Scientist: The target is the endonuclease/exonuclease/phosphatase domain-containing protein from Vitis vinifera.

Target sequence: MKMKILSWNVRGANDSSKRKVIKTFIRNQRVDVICIQETKIQDMSDNIARSIGSGRFLEWKAVNAEGASGGILICWDKRSLEILDWEEGQFTLSCRFRNVENGAIWIFTGVYGLFSKVEREALWDELGAIRGLWKTLGV

Starting minibinder: MTKFEQMQAIYAKISEVYDESMDLHNNRQSLSEEEALRRADDLRSRRRELQSRMDDIYDAMAAEGEADAETRNLMMDFYIFALTAMANLP

The predicted pose of the binder on its target:
Amino acid sequence: MKMKILSWNVRGANDSSKRKVIKTFIRNQRVDVICIQETKIQDMSDNIARSIGSGRFLEWKAVNAEGASGGILICWDKRSLEILDWEEGQFTLSCRFRNVENGAIWIFTGVYGLFSKVEREALWDELGAIRGLWKTLGV
Amino acid sequence: MTKFEQMQAIYAKISEVYDESMDLHNNRQSLSEEEALRRADDLRSRRRELQSRMDDIYDAMAAEGEADAETRNLMMDFYIFALTAMANLP
């Protein structure tokens, strides 16, 4: 089974008019997982997440921005995907999903932040650790 | 080509590598294990080269004070895309 994923660096989502534009675009894409990077939102809430994501059955996880920088939001429809586990790293947010339709288990990792040369090198190291960890869990 | 235009071309090429990687995964049943591994290795090498070239160009621009806001945004977009795609390849 193929999951469709939208990953979009929106460069800020604090403006409600912009969130409406983002939401309309997302709805038209008809994807299974939405990953929004650089939200610049320091305190993601259900109201804000629902103003970005589409549908009554929206679930979400987020890493909040620090200051004017960063932030990630991952959204999905809980009728399609059941979240089993999640983990926030220094530069990542990983969600382990089960497809409701067929029981398949898989991991989506959203990546945020950047990016001195040192930070880029650390991000590669973090991805290596994440992939090793999920391998150990049998995926 | 300016350095910025080179960065844009590298971004387009790494998008193609990701697309080819997904195609390989989706069509894996029609290939021998040996051929699938060879193609995966080639894709990995191409991806690593593009990442290294992008890093080199951006770091040179930054060291010379040439990395304006648009250049920093392109680098951010590239890195987020490339690493998100890599983190989620099957």

Colleague: Every structure and binding outcome here comes from computation, not experiment.

Scientist: The first mutant is Y to L at position 18, in the binder's first helix, where tyrosine makes no steady target contact. Is that favourable?

Colleague: Yes, predicted binding improves greatly, and this becomes the working design. Leucine only grazes target I5, but the pose shifts. Binder D19 gains a salt bridge to target K2 and binder M22 meets target W106, while binder N73 leaves target R11. The smaller side chain probably helps indirectly, letting the binder settle differently.

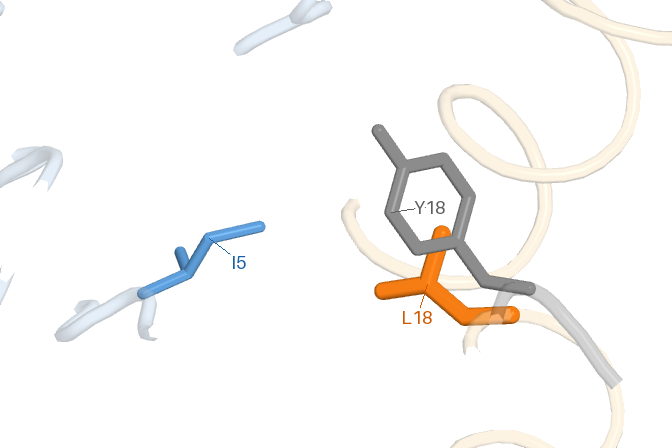
Y to L at position 18 near target I5, with the old binder overlaid on the new pose, the old side chain gray, the new orange and target residues blue. Here and below, any dashes link polar atoms that lie close in one sampled model; the text goes by what most predictions agree on, which may be fewer bonds.

Scientist: Also in helix 1, H25 hydrogen-bonds to the backbone of target I105. H to F at position 25: keep, cut or indifferent?

Colleague: Indifferent; predicted binding is about flat, so histidine stays. Phenylalanine packs against target A104, I105 and W106, perhaps just repaying the lost hydrogen bond.

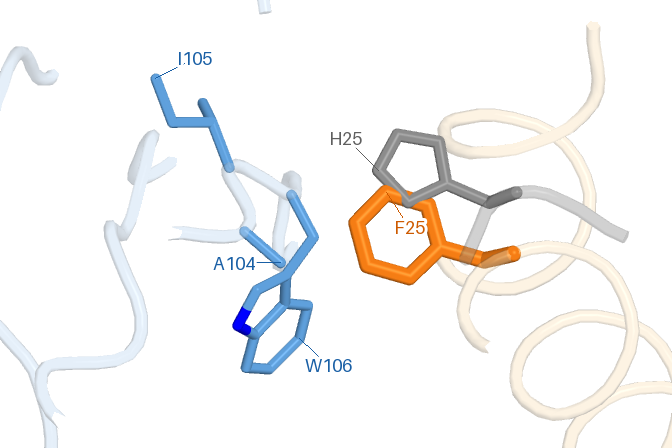
H to F at position 25, with target A104, I105 and W106.

Scientist: In helix 3, A69 brushes target R11, while N88 contacts target W106 and I107, hydrogen-bonding to the latter's backbone. How do A to M at position 69 and N to F at position 88 affect binding?

Colleague: Predicted binding falls sharply, with no reliable pose. Phenylalanine cannot make asparagine's hydrogen bond, and both replacements add bulk, so either could be responsible.

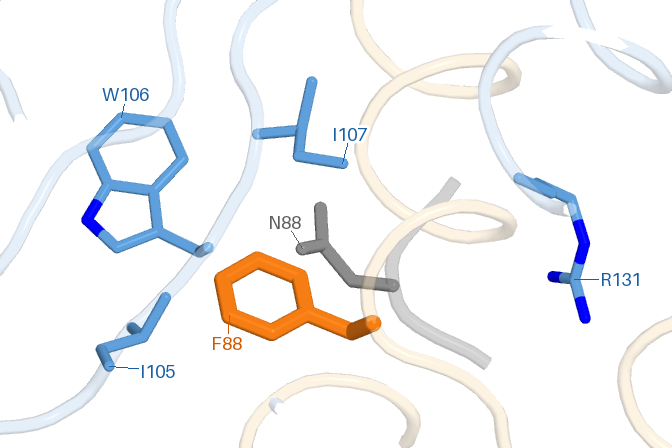
N to F at position 88, with target I105, W106, I107 and R131.

Scientist: N73, in helix 3, hydrogen-bonds to target N9. Is N to Q at position 73 favourable alongside N to D at position 88, beside target W106 and I107?

Colleague: No, the prediction is worse. Q73 reaches target W8 and bonds to the backbone of N9. D88 retains its backbone bond but loses packing against I107. A charge may be costly beside those hydrophobic residues, though the mutations aren't separated.

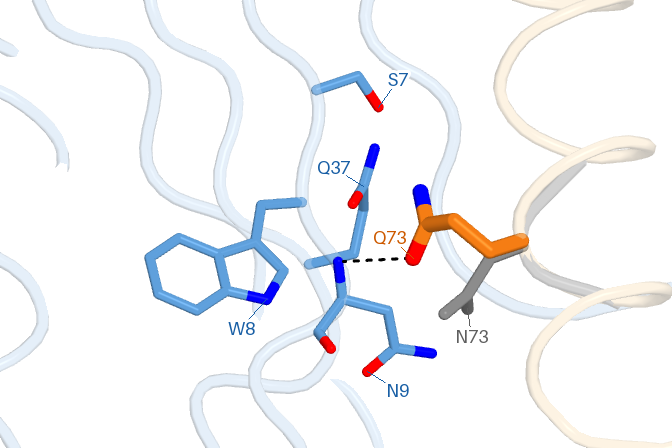
N to Q at position 73, with target S7, W8, N9 and Q37.

Scientist: T84, in helix 3, rests on target F108 and bonds to the backbone of T109. Your call on T to F at position 84?

Colleague: Indifferent; modelled binding hardly moves, and threonine stays. The ring spreads across target M3, I5 and W106 through F108, but the hydrogen bond goes, as does binder F81's contact with target I5. Gains and losses seem to cancel.

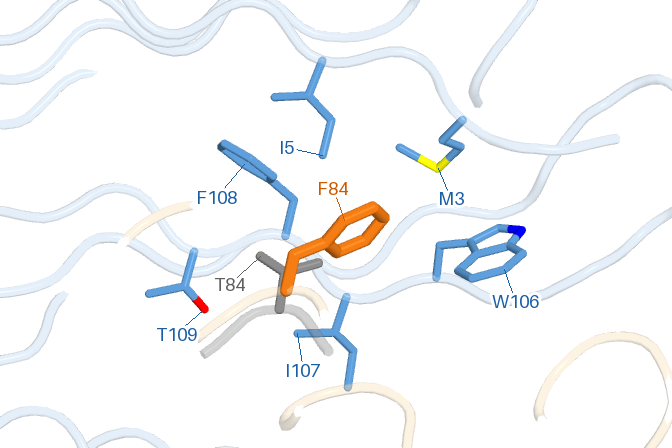
T to F at position 84, with target M3, I5 and W106 through T109.

Scientist: A82, in the same helix, lies against target W124. What does A to G at position 82 do to binding?

Colleague: It goes down in the prediction. Glycine scarcely reaches W124. Removing the methyl group probably costs both packing and helix stability.

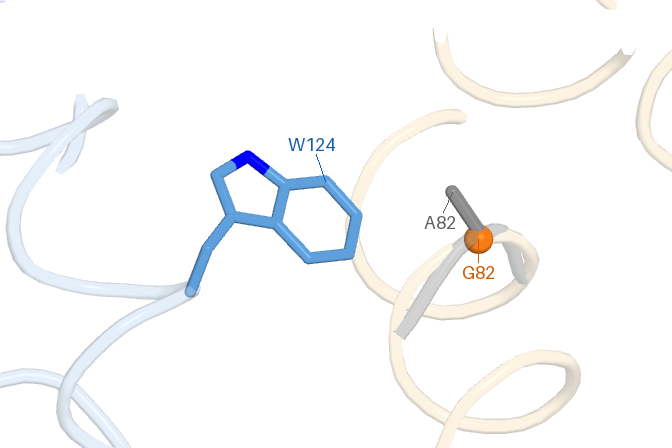
A to G at position 82, with target W124.

Scientist: I80, midway along helix 3, contacts target F108 and V111. Is I to K at position 80 favourable?

Colleague: No, it is predicted to be far worse, with no dependable pose. Burying a charge against those hydrophobic strand residues is the likely problem.

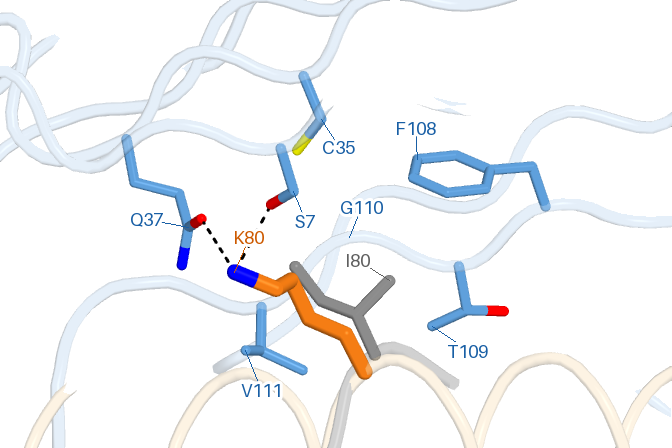
I to K at position 80, with target S7, C35, Q37 and F108 through V111.

Scientist: At that same site against target F108 and V111, keep or cut I to F at position 80?

Colleague: Cut; computed binding worsens greatly. Phenylalanine touches target I5, S7, F108 and T109 but loses V111, and binder F81 and T84 lose packing too. The site seems to need isoleucine's size and shape as well as its hydrophobicity.

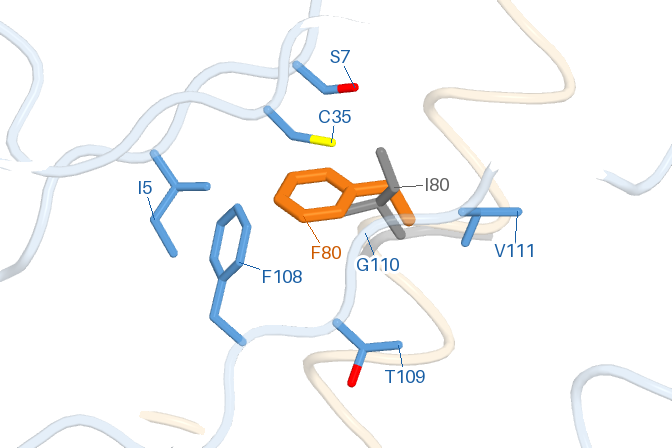
I to F at position 80, with target I5, S7, C35 and F108 through V111.

Scientist: Y58 in helix 2 and R72 in helix 3 both touch target F115, and R72 lies near the like-charged target R11. How does binding respond to Y to F at position 58 with R to K at position 72?

Colleague: It drops steeply in the model. K72 still meets F115, but F58 only skims target F115 and R120. The pose shifts, restoring the starting contacts with R11 and surrendering those with target K2 and W106. That reversal may explain the loss, though neither mutation can be singled out.

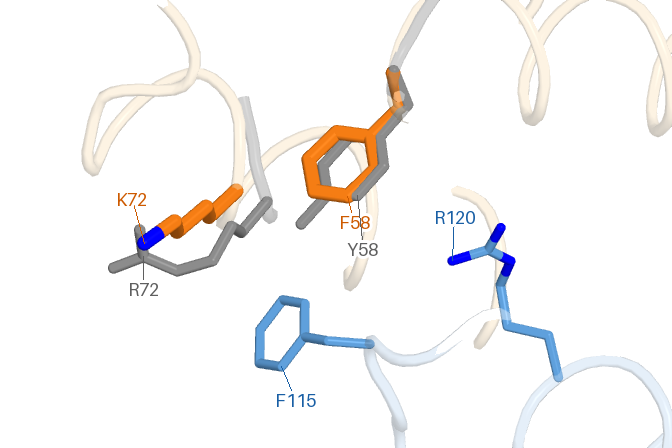
Y to F at position 58 and R to K at position 72, with target F115 and R120 and the old binder overlaid on the new pose.

Scientist: In helix 3, F81 touches target I5, and L83 sits among target T109, L123, W124 and L127. Are F to P at position 81 and L to K at position 83 favourable together?

Colleague: No, predicted binding is much weaker. P81 has no lasting contact, and K83 retains only W124 and L127. Proline probably distorts the helix, while lysine brings charge into a hydrophobic patch; either might suffice.

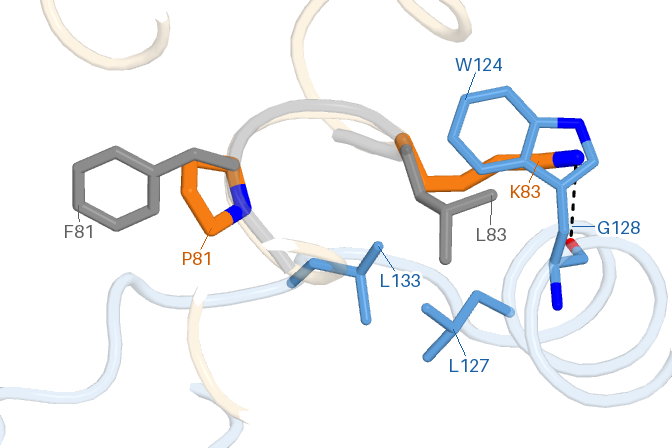
F to P at position 81 and L to K at position 83, with target W124, L127, G128 and L133 and the old binder overlaid on the new pose.

Scientist: Take R72 again, on target F115, and L83, in that patch. Keep or cut R to F at position 72 with L to Y at position 83?

Colleague: Cut; binding is expected to weaken. F72 stays on F115, while Y83 adds target T92, V111 and I130 and a hydrogen bond to the backbone of L127. These richer contacts don't explain the decline.

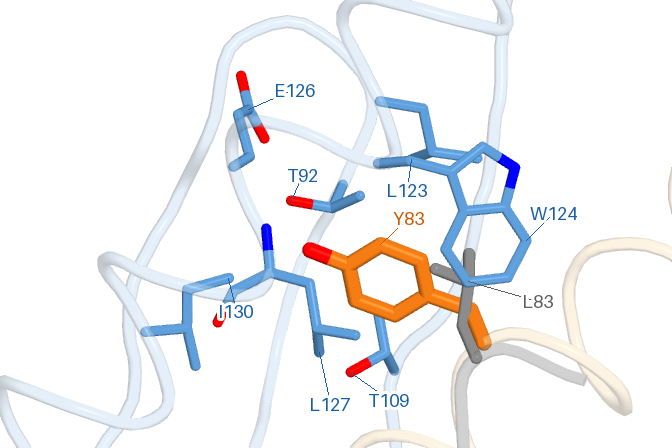
L to Y at position 83, with target T92, T109, L123, W124, E126, L127 and I130.

Scientist: D77, in helix 3, hydrogen-bonds to target S7. How does D to A at position 77 affect binding?

Colleague: Predicted binding goes up, making this the working design. Alanine hardly touches S7, but binder M76 gains target N9, I80 gains target C35, and N73 switches its bond to N9's backbone. Removing a partly buried charge may be worth more than the lost hydrogen bond, and alanine suits a helix.

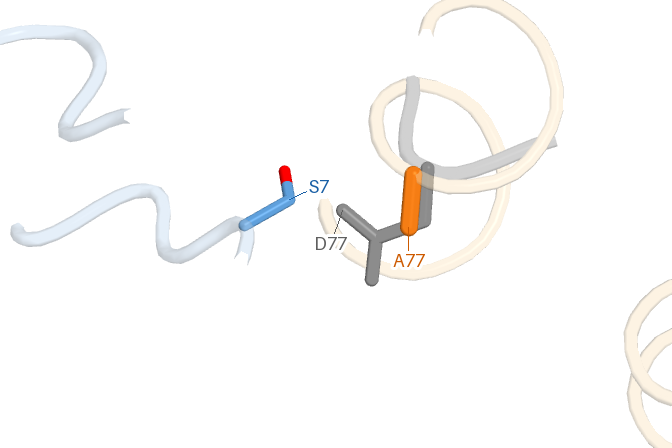
D to A at position 77, with target S7.

Scientist: In helix 2, D55 and D59 both form salt bridges with target R120. Is D to N at position 55 with D to E at position 59 favourable?

Colleague: Neutral in the prediction, so both aspartates stay. N55 makes little contact with R120, while E59 preserves a salt bridge. One acidic partner may be enough.

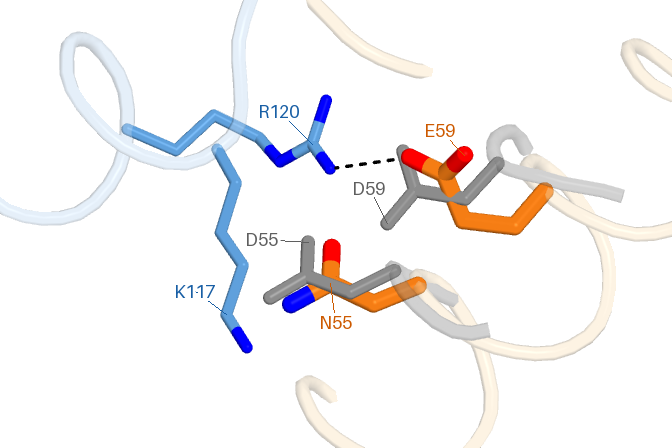
D to N at position 55 and D to E at position 59, with target K117 and R120.

Scientist: In helix 3, N73 bonds to target N9's backbone, and M76 contacts target N9, Q37, L114 and F115. Your call on N to Q at position 73 with M to I at position 76?

Colleague: Keep; modelled binding improves, and both enter the working design. Q73 holds the bond and adds target W8, while I76 keeps methionine's partners, perhaps fitting them more rigidly. Q73 also appeared in an earlier, poorer mutant, and neither mutation is tried alone, so credit belongs to the pair.

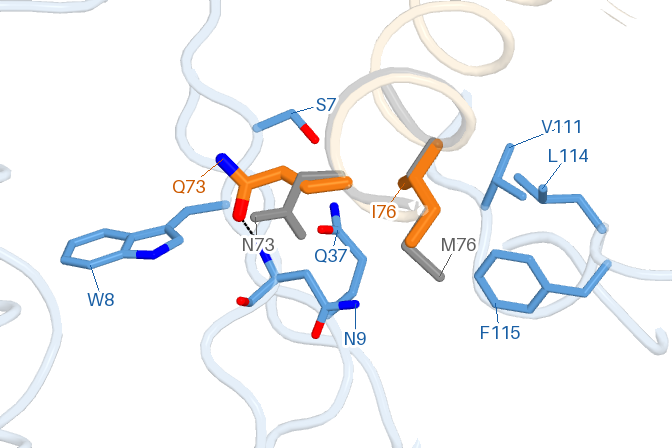
N to Q at position 73 and M to I at position 76, with target S7, W8, N9, Q37, V111, L114 and F115.

Scientist: Y79, in helix 3, lies against target L114, R120, L123 and W124. What happens with Y to P at position 79?

Colleague: Predicted binding collapses, and no convincing pose emerges. Proline removes a broad aromatic surface and probably kinks the main binding helix.

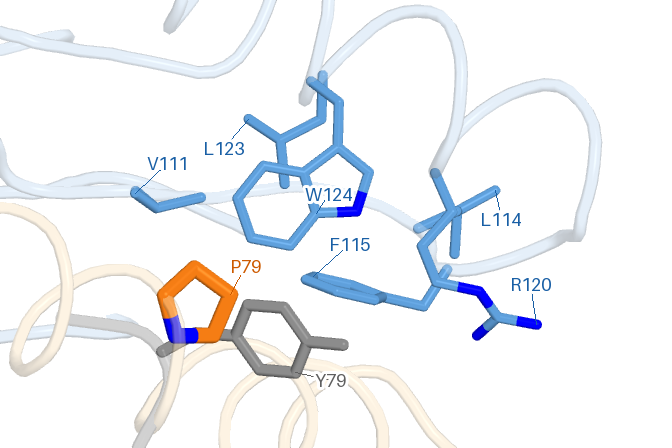
Y to P at position 79, with target V111, L114, F115, R120, L123 and W124.

Scientist: Is R to V at position 72 favourable, where the helix 3 arginine rests on target F115 near R11?

Colleague: No, the prediction is far worse, without a trustworthy pose. Valine removes the like-charge pairing, but is short and suits helices poorly. The lysine and phenylalanine mutants also fared worse, albeit with other mutations, so arginine's long, flat-ended side chain may particularly suit F115.

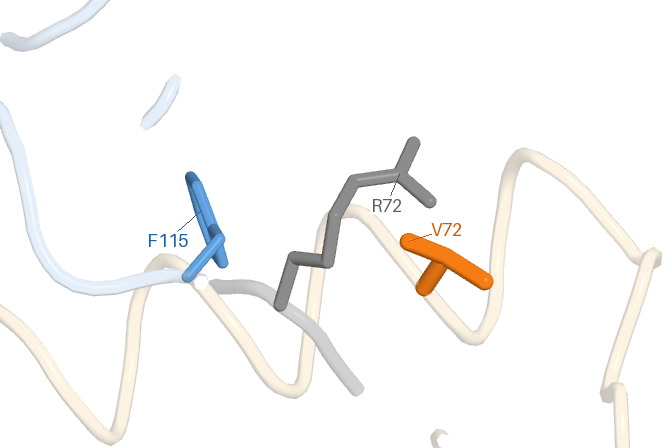
R to V at position 72, overlaid on the earlier pose, with target F115.

Scientist: Which design is best overall?

Colleague: The one carrying Y to L at position 18, N to Q at position 73, M to I at position 76 and D to A at position 77. It has a confidently modelled interface and far better predicted binding than the start.

Final sequence: MTKFEQMQAIYAKISEVLDESMDLHNNRQSLSEEEALRRADDLRSRRRELQSRMDDIYDAMAAEGEADAETRQLMIAFYIFALTAMANLP

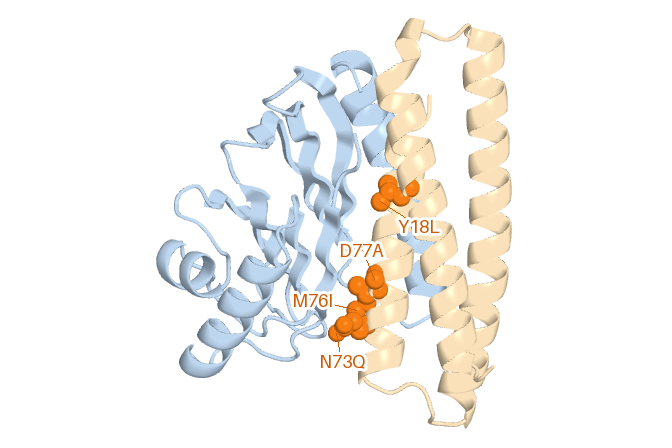
The final complex, with the target pale blue, the binder pale orange and side chains changed from the start as orange spheres.

Scientist: What does this target want from a binder?

Colleague: The predictions favour an unbroken helix 3 with a closely fitted hydrophobic face: I76 by target L114 and F115, Y79, A82 and L83 around target W124, and I80 on target F108 and V111. They favour small, uncharged alanine at 77 and arginine at 72. Polar Q73, T84 and N88 supply hydrogen bonds to the target's backbone, and the helix end bonds to target R131.

Around that core, they favour leucine at 18, with a pose that brings binder D19 and M22 to target K2 and W106, and helix 2 offers an acidic partner for target R120. They argue against proline or glycine in the binding helix, charge on its hydrophobic face and an aromatic ring at 80. Extra contacts alone, as with phenylalanine at 25 or 84, need not improve predicted binding.